Substitutions in a nanobody against a Mesorhizobium Rap1a immunity protein domain

Target sequence: MQSVGTAIALVIVSVGTAGADGKSSREAYDTCLTDGMVKFKDLCEPADQIAEAVVIGCNPQLYSLLTFLEHLKVSDLVKLAAQARHTKADQIMSLLLEYRLQHPCQ

Starting nanobody: QVQLVETGGGLVQAGGSLRLSCATSGFISDNDDVGWYRQAPGKERELVASIFFDDITLYADSVKGRFTISRDNAKNTISLEMNSLKPDDTAVYYCNIFDLDTGRPSNWGQGTQVTVSS

Backbone model:
């Protein structure tokens, strides 16, 4: 029975049931970063500048994801956002440089 | 409901090392955020080290370079290597898992006491 006792769970969950879940928000962030990297992979700008542009372009998805990390204080969320942008920018830069070994600019 | 058991605490001299371990009764998935927290007497519980999505790690500024968090999902364990310990690191240490699907942390365990003498 689906229990609409699931309705009882719904009462409990009604606090946070209306939006996307944290898992799908994380996947949206990952997809945004991947799409940005693929979109710009053949540009010949400095790889660190491309990585920064991709990461900045995905800030909305990052902030949306962070709303689901309810166990963290605001001060920790600020630090996490900065760390996430730094980590992702480094990862994207490394992937772009590897890509350029096989696809030299110009 | 995931149960968490922290071990590895004890009394150690300043400059010493300890390794904390956290055993969980449930599976740790790659999508779970895992972390170590500590609470000293008269203070609020604070984040010490955590592994978030995509292996993004965060350390409290006071422990950066001295502590290392790791996890072994196959063994359902979370570890904290603590080196160059200072008296200010004295606290009860707790592990925790945050389930991203539900938006709620696990229950807190009893913790493990770390006492660093000068």
């Amino acid at each position: 029975m689906q229990s609409v006792g699931t309705a009882i769970a719904l009462v409990i969950v009604s606090v946070g049931t209306a939006g996307a879940d944290g898992k799908s928000s994380r996947e949206a962030y990952d997809t945004c970063l991947t799409d940005g990297m693929v979109k710009f992979k053949d540009l010949c700008e400095p790889a660190d500048q491309i990585a920064e542009a991709v990461v900045i372009g995905c800030n909305p998805q990052l902030y949306s994801l962070l709303t689901f990390l309810e166990h963290l204080k605001v001060s920790d969320l600020v630090k996490l956002a900065a760390q996430a942008r730094h980590t992702k920018a480094d990862q994207i830069m490394s992937l772009l440089l590897e890509y350029r070994l096989q696809h030299p600019c110009q | 409901q995931v149960q968490l058991v922290e071990t590895g605490g004890g009394l150690v001299q300043a400059g010493g090392s300890l390794r904390l371990s956290c055993a969980t009764s449930g599976f740790i998935s790659d999508n779970d955020d895992v972390g170590w927290y500590r609470q000293a007497p008269g203070k609020e519980r604070e984040l010490v080290a955590s592994i978030f999505f995509d292996d993004i790690t965060l350390y409290a500024d006071s422990v950066k370079g001295r502590f290392t968090i790791s996890r072994d999902n196959a063994k359902n364990t979370i570890s904290l290597e603590m080196n160059s310990l200072k008296p200010d690191d004295t606290a009860v240490y707790y592990c925790n898992i945050f389930d991203l699907d539900t938006g709620r942390p696990s229950n807190w365990g009893q913790g493990t006491q770390v006492t660093v003498s000068s």

The site is mostly helical, with the target's hydrophobic Leu65, Phe68, Leu69, Leu72 and Leu80 alongside its polar Arg26, His71 and Lys88. Numbering is sequential along each chain, not by an antibody scheme. Every structure and every verdict on binding comes from computation, not measurement.

All substitutions are in the binder. Each mutant is made from and compared with the reference, the best design so far.

1. What do Leu100Met and Thr102Gly do in CDR3? Prediction: they are expected to enhance affinity, and both enter the reference. Leu100 lies against target Gly22 and Arg26, whereas flexible Met100 reaches target Leu65 and Leu69 and forms a backbone hydrogen bond with Gly22. Better hydrophobic packing may help, but position 102, though without lasting contact, could also contribute.

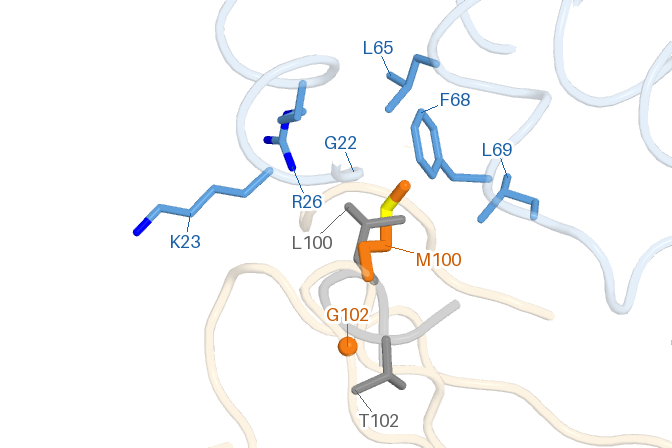
Leu100Met and Thr102Gly near target Gly22, Leu65 and Leu69, with old side chains gray, new ones orange and target residues blue. Each close-up shows one of several predicted models, with close polar atoms joined by dashes; the text follows the consensus of the predictions, so the two can differ.

2. How do Asp55Asn in CDR2 and Arg104Trp in CDR3 fare? Prediction: modelled binding is reduced. Asp55 forms a salt bridge with target Lys88 and a hydrogen bond with target Gln91; neutral Asn55 keeps neither. Trp104 gains contact with target His71, apparently too little compensation.

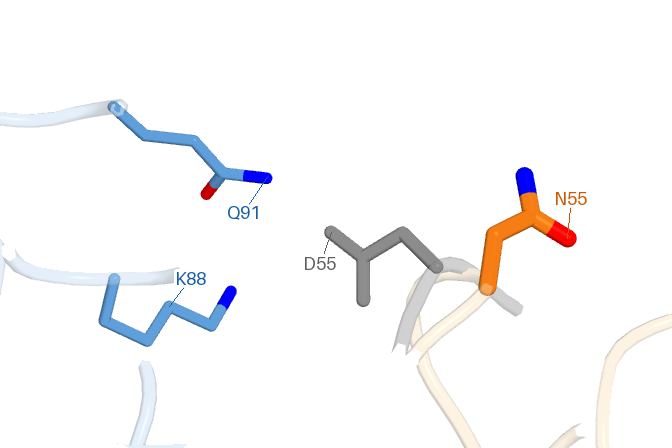
Asp55Asn beside target Lys88 and Gln91.

3. What follows from Asn31Ala, Asp54Gly and Gly103Glu, one in each CDR? Prediction: computed binding is greatly improved, and this mutant becomes the reference. Position 31 loses faint contacts, 54 still grazes target Arg26, and 103 stays uninvolved. Elsewhere, binder Asp33, Glu44 and Leu47 engage target His71, Lys73 and Asp76, respectively. The binder may settle differently, but no single substitution can take the credit.

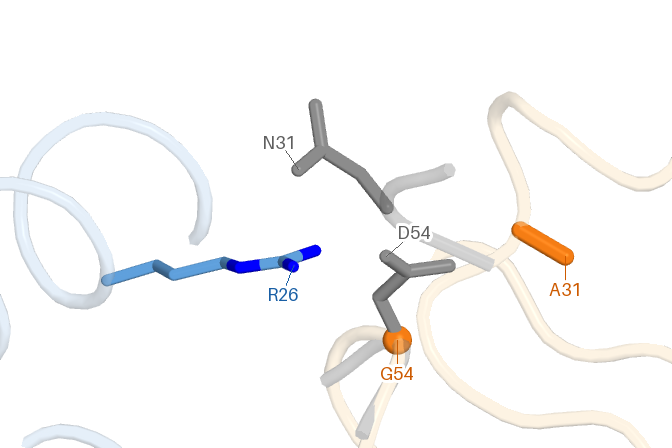
Asn31Ala and Asp54Gly near target Arg26, with the old binder laid onto the new pose.

4. What about Asp33Ile in CDR1 with Phe98Val in CDR3? Prediction: the pair is expected to weaken binding sharply. In the reference, Asp33 hydrogen-bonds to target His71, and Phe98 rests against target Leu69 and His71. The mutant cannot be placed reliably, so loss of that bond and packing is only an inference.

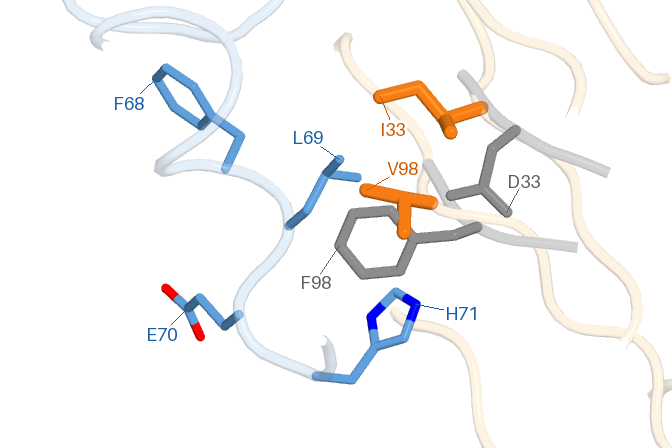
Phe98Val and Asp33Ile near target Leu69 and His71.

5. How does the binder respond to Gly54Asp, Phe98Ile and Asp101Ser? Prediction: it is modelled to bind far more weakly. In the reference, Asp101 hydrogen-bonds to the backbone of target Gly22 and Lys23, despite the like charge of target Asp21 nearby. Serine may be too short for this, but no dependable structure emerges, and any of the three could be responsible.

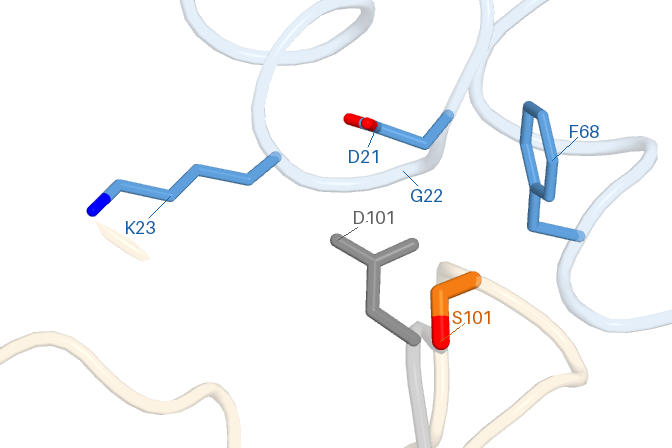
Asp101Ser beside target Asp21, Gly22 and Lys23.

6. Does Ser106Lys in CDR3 matter? Prediction: it is expected to reduce affinity. Neither side chain holds onto the target, although the contacts of binder Asp33, Glu44 and Leu47 disappear. Nothing local explains the result.

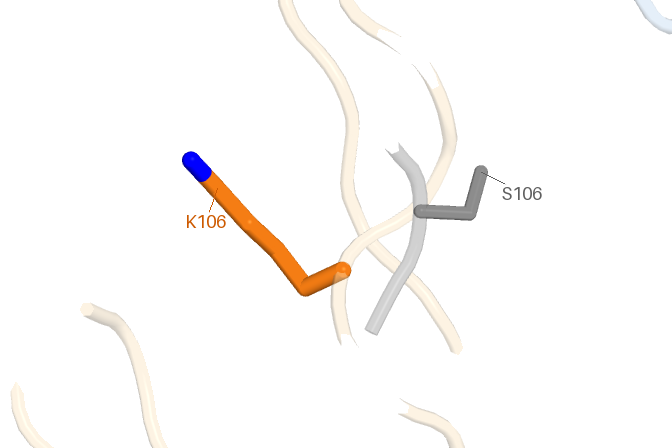
Ser106Lys, with the old binder laid onto the new pose and no target residue close enough to draw.

7. What if Val34Met in CDR1 accompanies Gly54Asp and Phe98Ile? Prediction: computed binding is greatly reduced. Val34 has no lasting target contact, and the mutant's placement is uncertain. The two substitutions shared with mutant 5 are plausible causes, though neither is isolated.

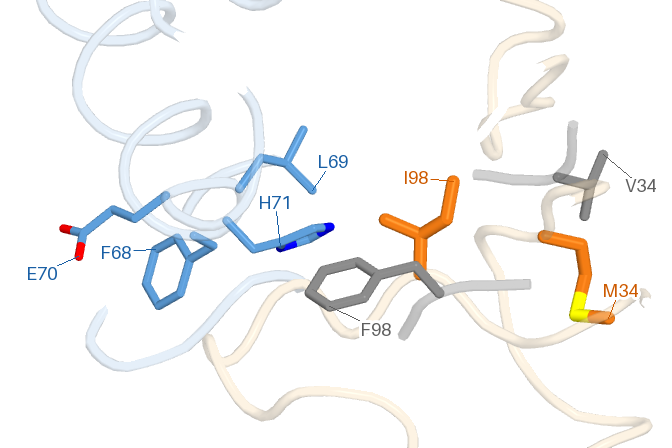
Phe98Ile and Val34Met with target Phe68 through His71.

8. Where do Asp55Glu, Asn96Ser and Phe98Ile lead? Prediction: the mutant is expected to bind much more weakly. Glu55 preserves the bonds to target Lys88 and Gln91, and position 96 stays off the interface. Ile98, however, loses target Leu69 and only brushes His71, making the missing ring the likeliest cause.

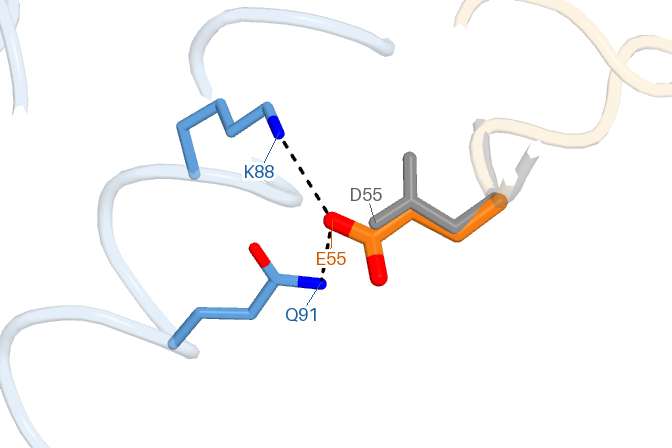
Asp55Glu beside target Lys88 and Gln91.

9. What does the added hydroxyl of Phe53Tyr do in CDR2? Prediction: it is modelled to weaken binding greatly. Phe53 nestles against target Arg26, Leu65 and Leu69. Tyr53 gains hydrogen bonds to target Asp30 and packing with target Tyr29 and Lys88, but leaves Leu69. Perhaps satisfying the hydroxyl pulls the ring from its hydrophobic seat.

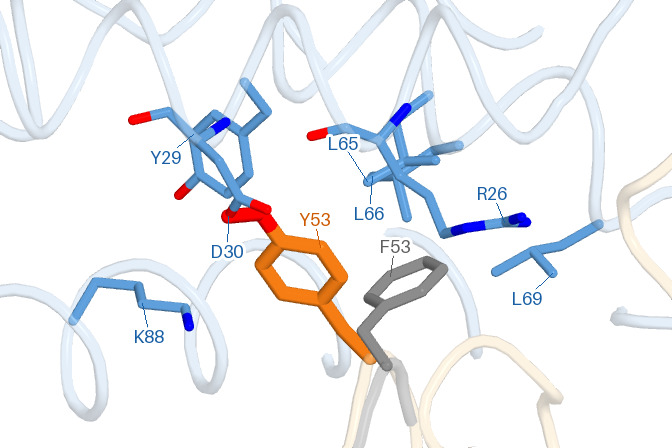
Phe53Tyr among target Arg26, Asp30, Leu65 and Leu69.

10. How about Thr57Ile in CDR2 with Phe98Ile? Prediction: expected affinity is reduced. Position 57 only skims target Gln83 either way. Ile98 keeps target His71 but loses Leu69, and a new hydrogen bond from binder Tyr37 to that histidine seems insufficient to make up for it.

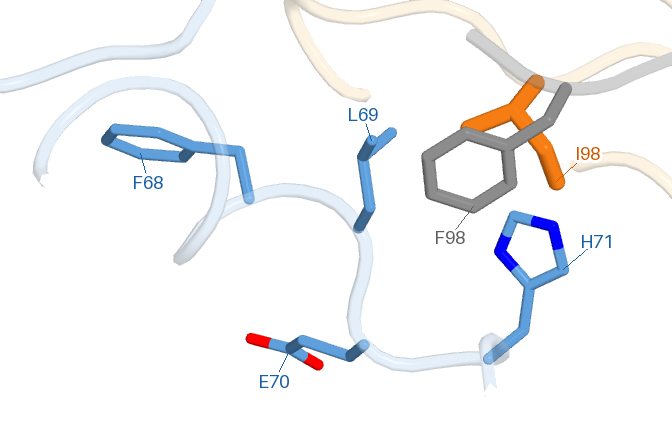
Phe98Ile beside target Leu69 and His71.

11. What happens with Phe98Ser alone? Prediction: the mutant is computed to bind more weakly. Small, polar serine gives up the packing against target Leu69 and His71. Binder Asp33 also loses its hydrogen bond, suggesting that the ring helps position the histidine.

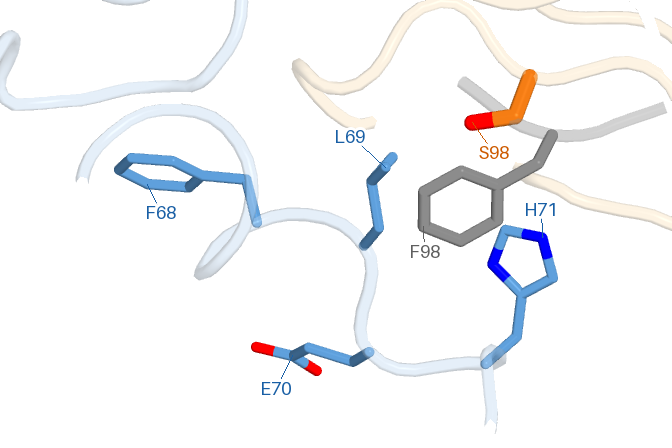
Phe98Ser near target Leu69 and His71.

12. What comes of Asp33Arg with Leu58Gln in CDR2? Prediction: they are expected to reduce affinity steeply. The reference's Leu58 lies against target Lys79 and Leu80, where polar glutamine may fit poorly, while Arg33 puts bulk and opposite charge in place of target His71's partner. Without a trustworthy model of the complex, both explanations are tentative.

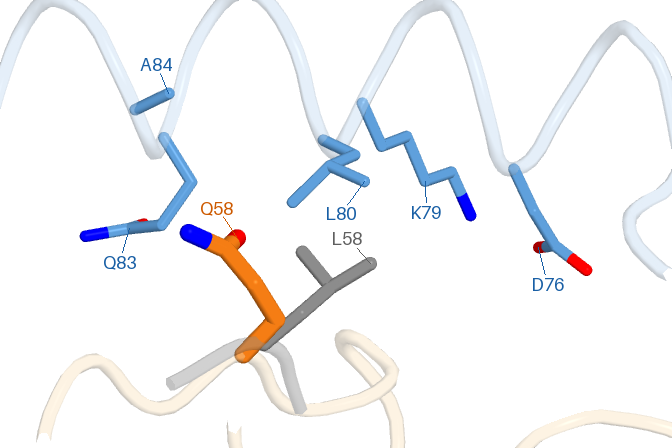
Leu58Gln near target Lys79 and Leu80, with the mutant laid onto the earlier design's pose.

13. And Phe98Leu by itself? Prediction: modelled binding is greatly reduced. Leu98 touches target His71 but not Leu69, and binder Asp33 and Met100 lose target His71 and Phe68, respectively. Hydrophobicity alone apparently cannot replace the flat ring, though the contacts do not explain why leucine costs more than serine.

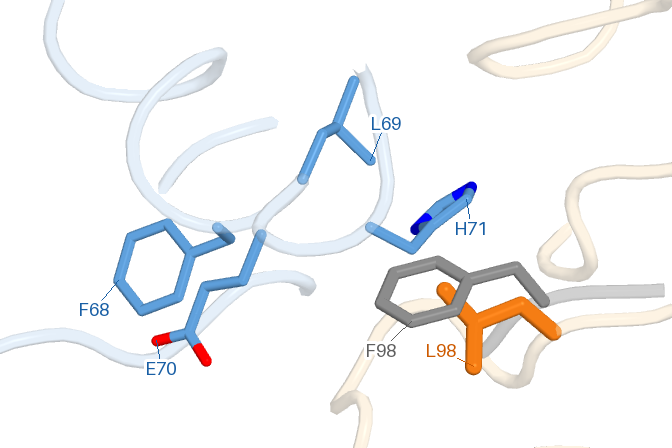
Phe98Leu with target Phe68, Leu69 and His71.

14. What is the effect of Gly54Ser? Prediction: it is expected to weaken binding. Ser54 gains a hydrogen bond to target Arg26, but binder Phe53 stops packing against that arginine, and binder Asp33 releases target His71. The loop may need glycine's small size or backbone freedom.

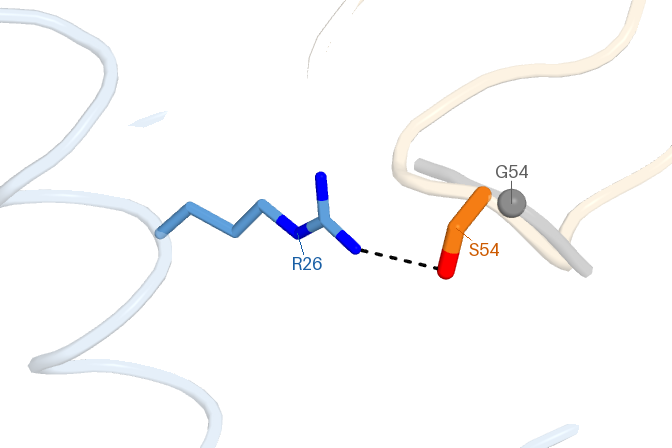
Gly54Ser beside target Arg26.

15. How do Asp33Gln, Gly54Asp and Met100Leu combine? Prediction: the mutant is modelled to bind far more weakly. Gln33 makes only glancing contacts, while Leu100 retains methionine's packing partners. Asp54 forms salt bridges with target Arg26 and Lys88 but approaches target Asp30, and binder Asp55 loses its own bridge to that lysine. Repulsion and competition may outweigh the new bridges.

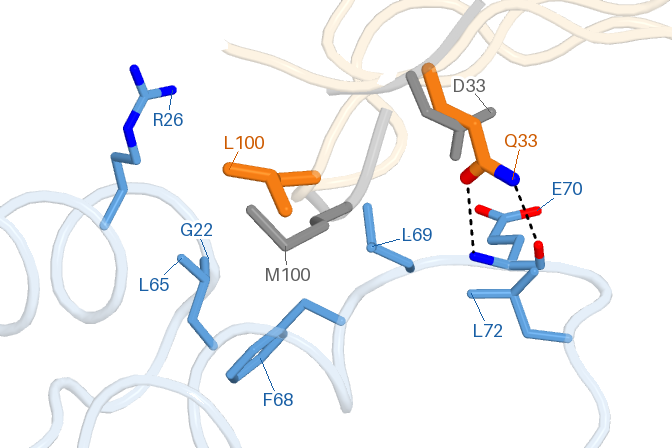
Met100Leu and Asp33Gln near target Gly22, Leu65, Leu69 and Leu72.

16. What does Asp33Gln do alone? Prediction: it is expected to strengthen binding, and it joins the reference. Gln33 hydrogen-bonds to target His71 as aspartate does, while binder Glu44 and Leu47 lose their contacts. The longer, neutral amide may suit the histidine better, though the contacts show no clear gain. Mutant 15's decline therefore probably involves its other substitutions.

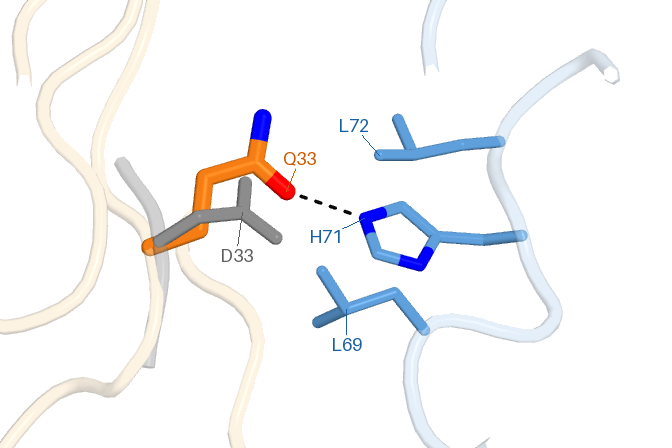
Asp33Gln beside target Leu69, His71 and Leu72.

17. What do Phe52Arg and Phe53Ile do in CDR2? Prediction: computed binding is greatly reduced. The reference's two rings cover target Leu65, Leu69, Leu72 and Leu80. A charge and a smaller, branched side chain probably suit this patch poorly, but the mutant finds no convincing position.

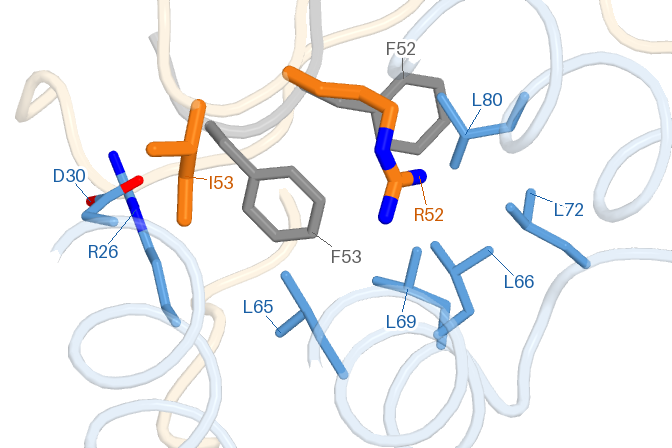
Phe53Ile and Phe52Arg near target Leu65, Leu69 and Leu80, with the mutant laid onto the earlier design's pose.

18. How does Phe52Leu compare? Prediction: it is expected to reduce affinity. Leu52 keeps target Leu69 and Leu80 but loses Leu72, and binder Phe53 loses target Leu69 and its backbone hydrogen bond to target Arg26. The larger ring seems to span the patch and support its neighbour.

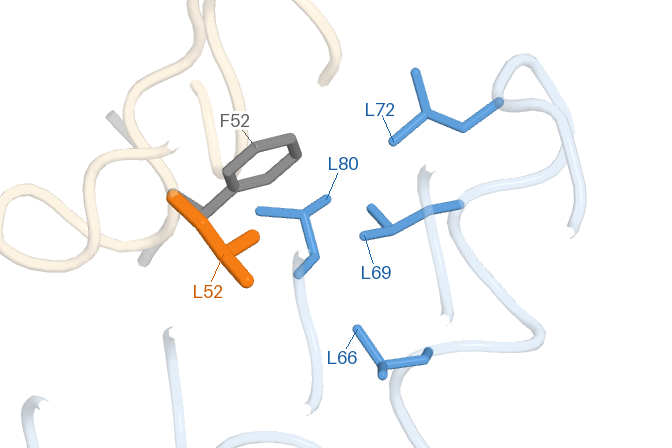
Phe52Leu among target Leu66, Leu69, Leu72 and Leu80.

The best design is mutant 16, predicted to bind far more tightly than the start. It carries Asn31Ala, Asp33Gln, Asp54Gly, Leu100Met, Thr102Gly and Gly103Glu.

Final nanobody: QVQLVETGGGLVQAGGSLRLSCATSGFISDADQVGWYRQAPGKERELVASIFFGDITLYADSVKGRFTISRDNAKNTISLEMNSLKPDDTAVYYCNIFDMDGERPSNWGQGTQVTVSS

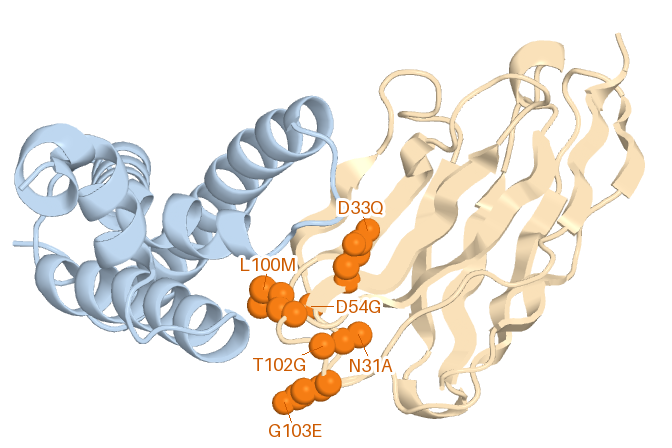
The final complex, with the target pale blue, the binder pale orange and side chains that differ from the start as orange spheres.

What does this target want? The predictions favor phenylalanine at binder positions 52, 53 and 98, gathered with Met100 around target Leu69. Hydrophobic binder Ile56 and Leu58 extend the interface along the target helix from Lys79 to Lys88. Around this core, the favored binder has glutamine at 33 for target His71, glycine at 54, an acid at 55 for target Lys88, and Asp101 against the target backbone, although the evidence for 55, 58, 100 and 101 comes from combined substitutions, and 56 is untested.

The predictions argue against shrinking the rings at binder 52 and 98, adding a hydroxyl at 53, or placing serine or aspartate at 54. Extra polar bonds there do not appear to repay disturbing the contacts around them.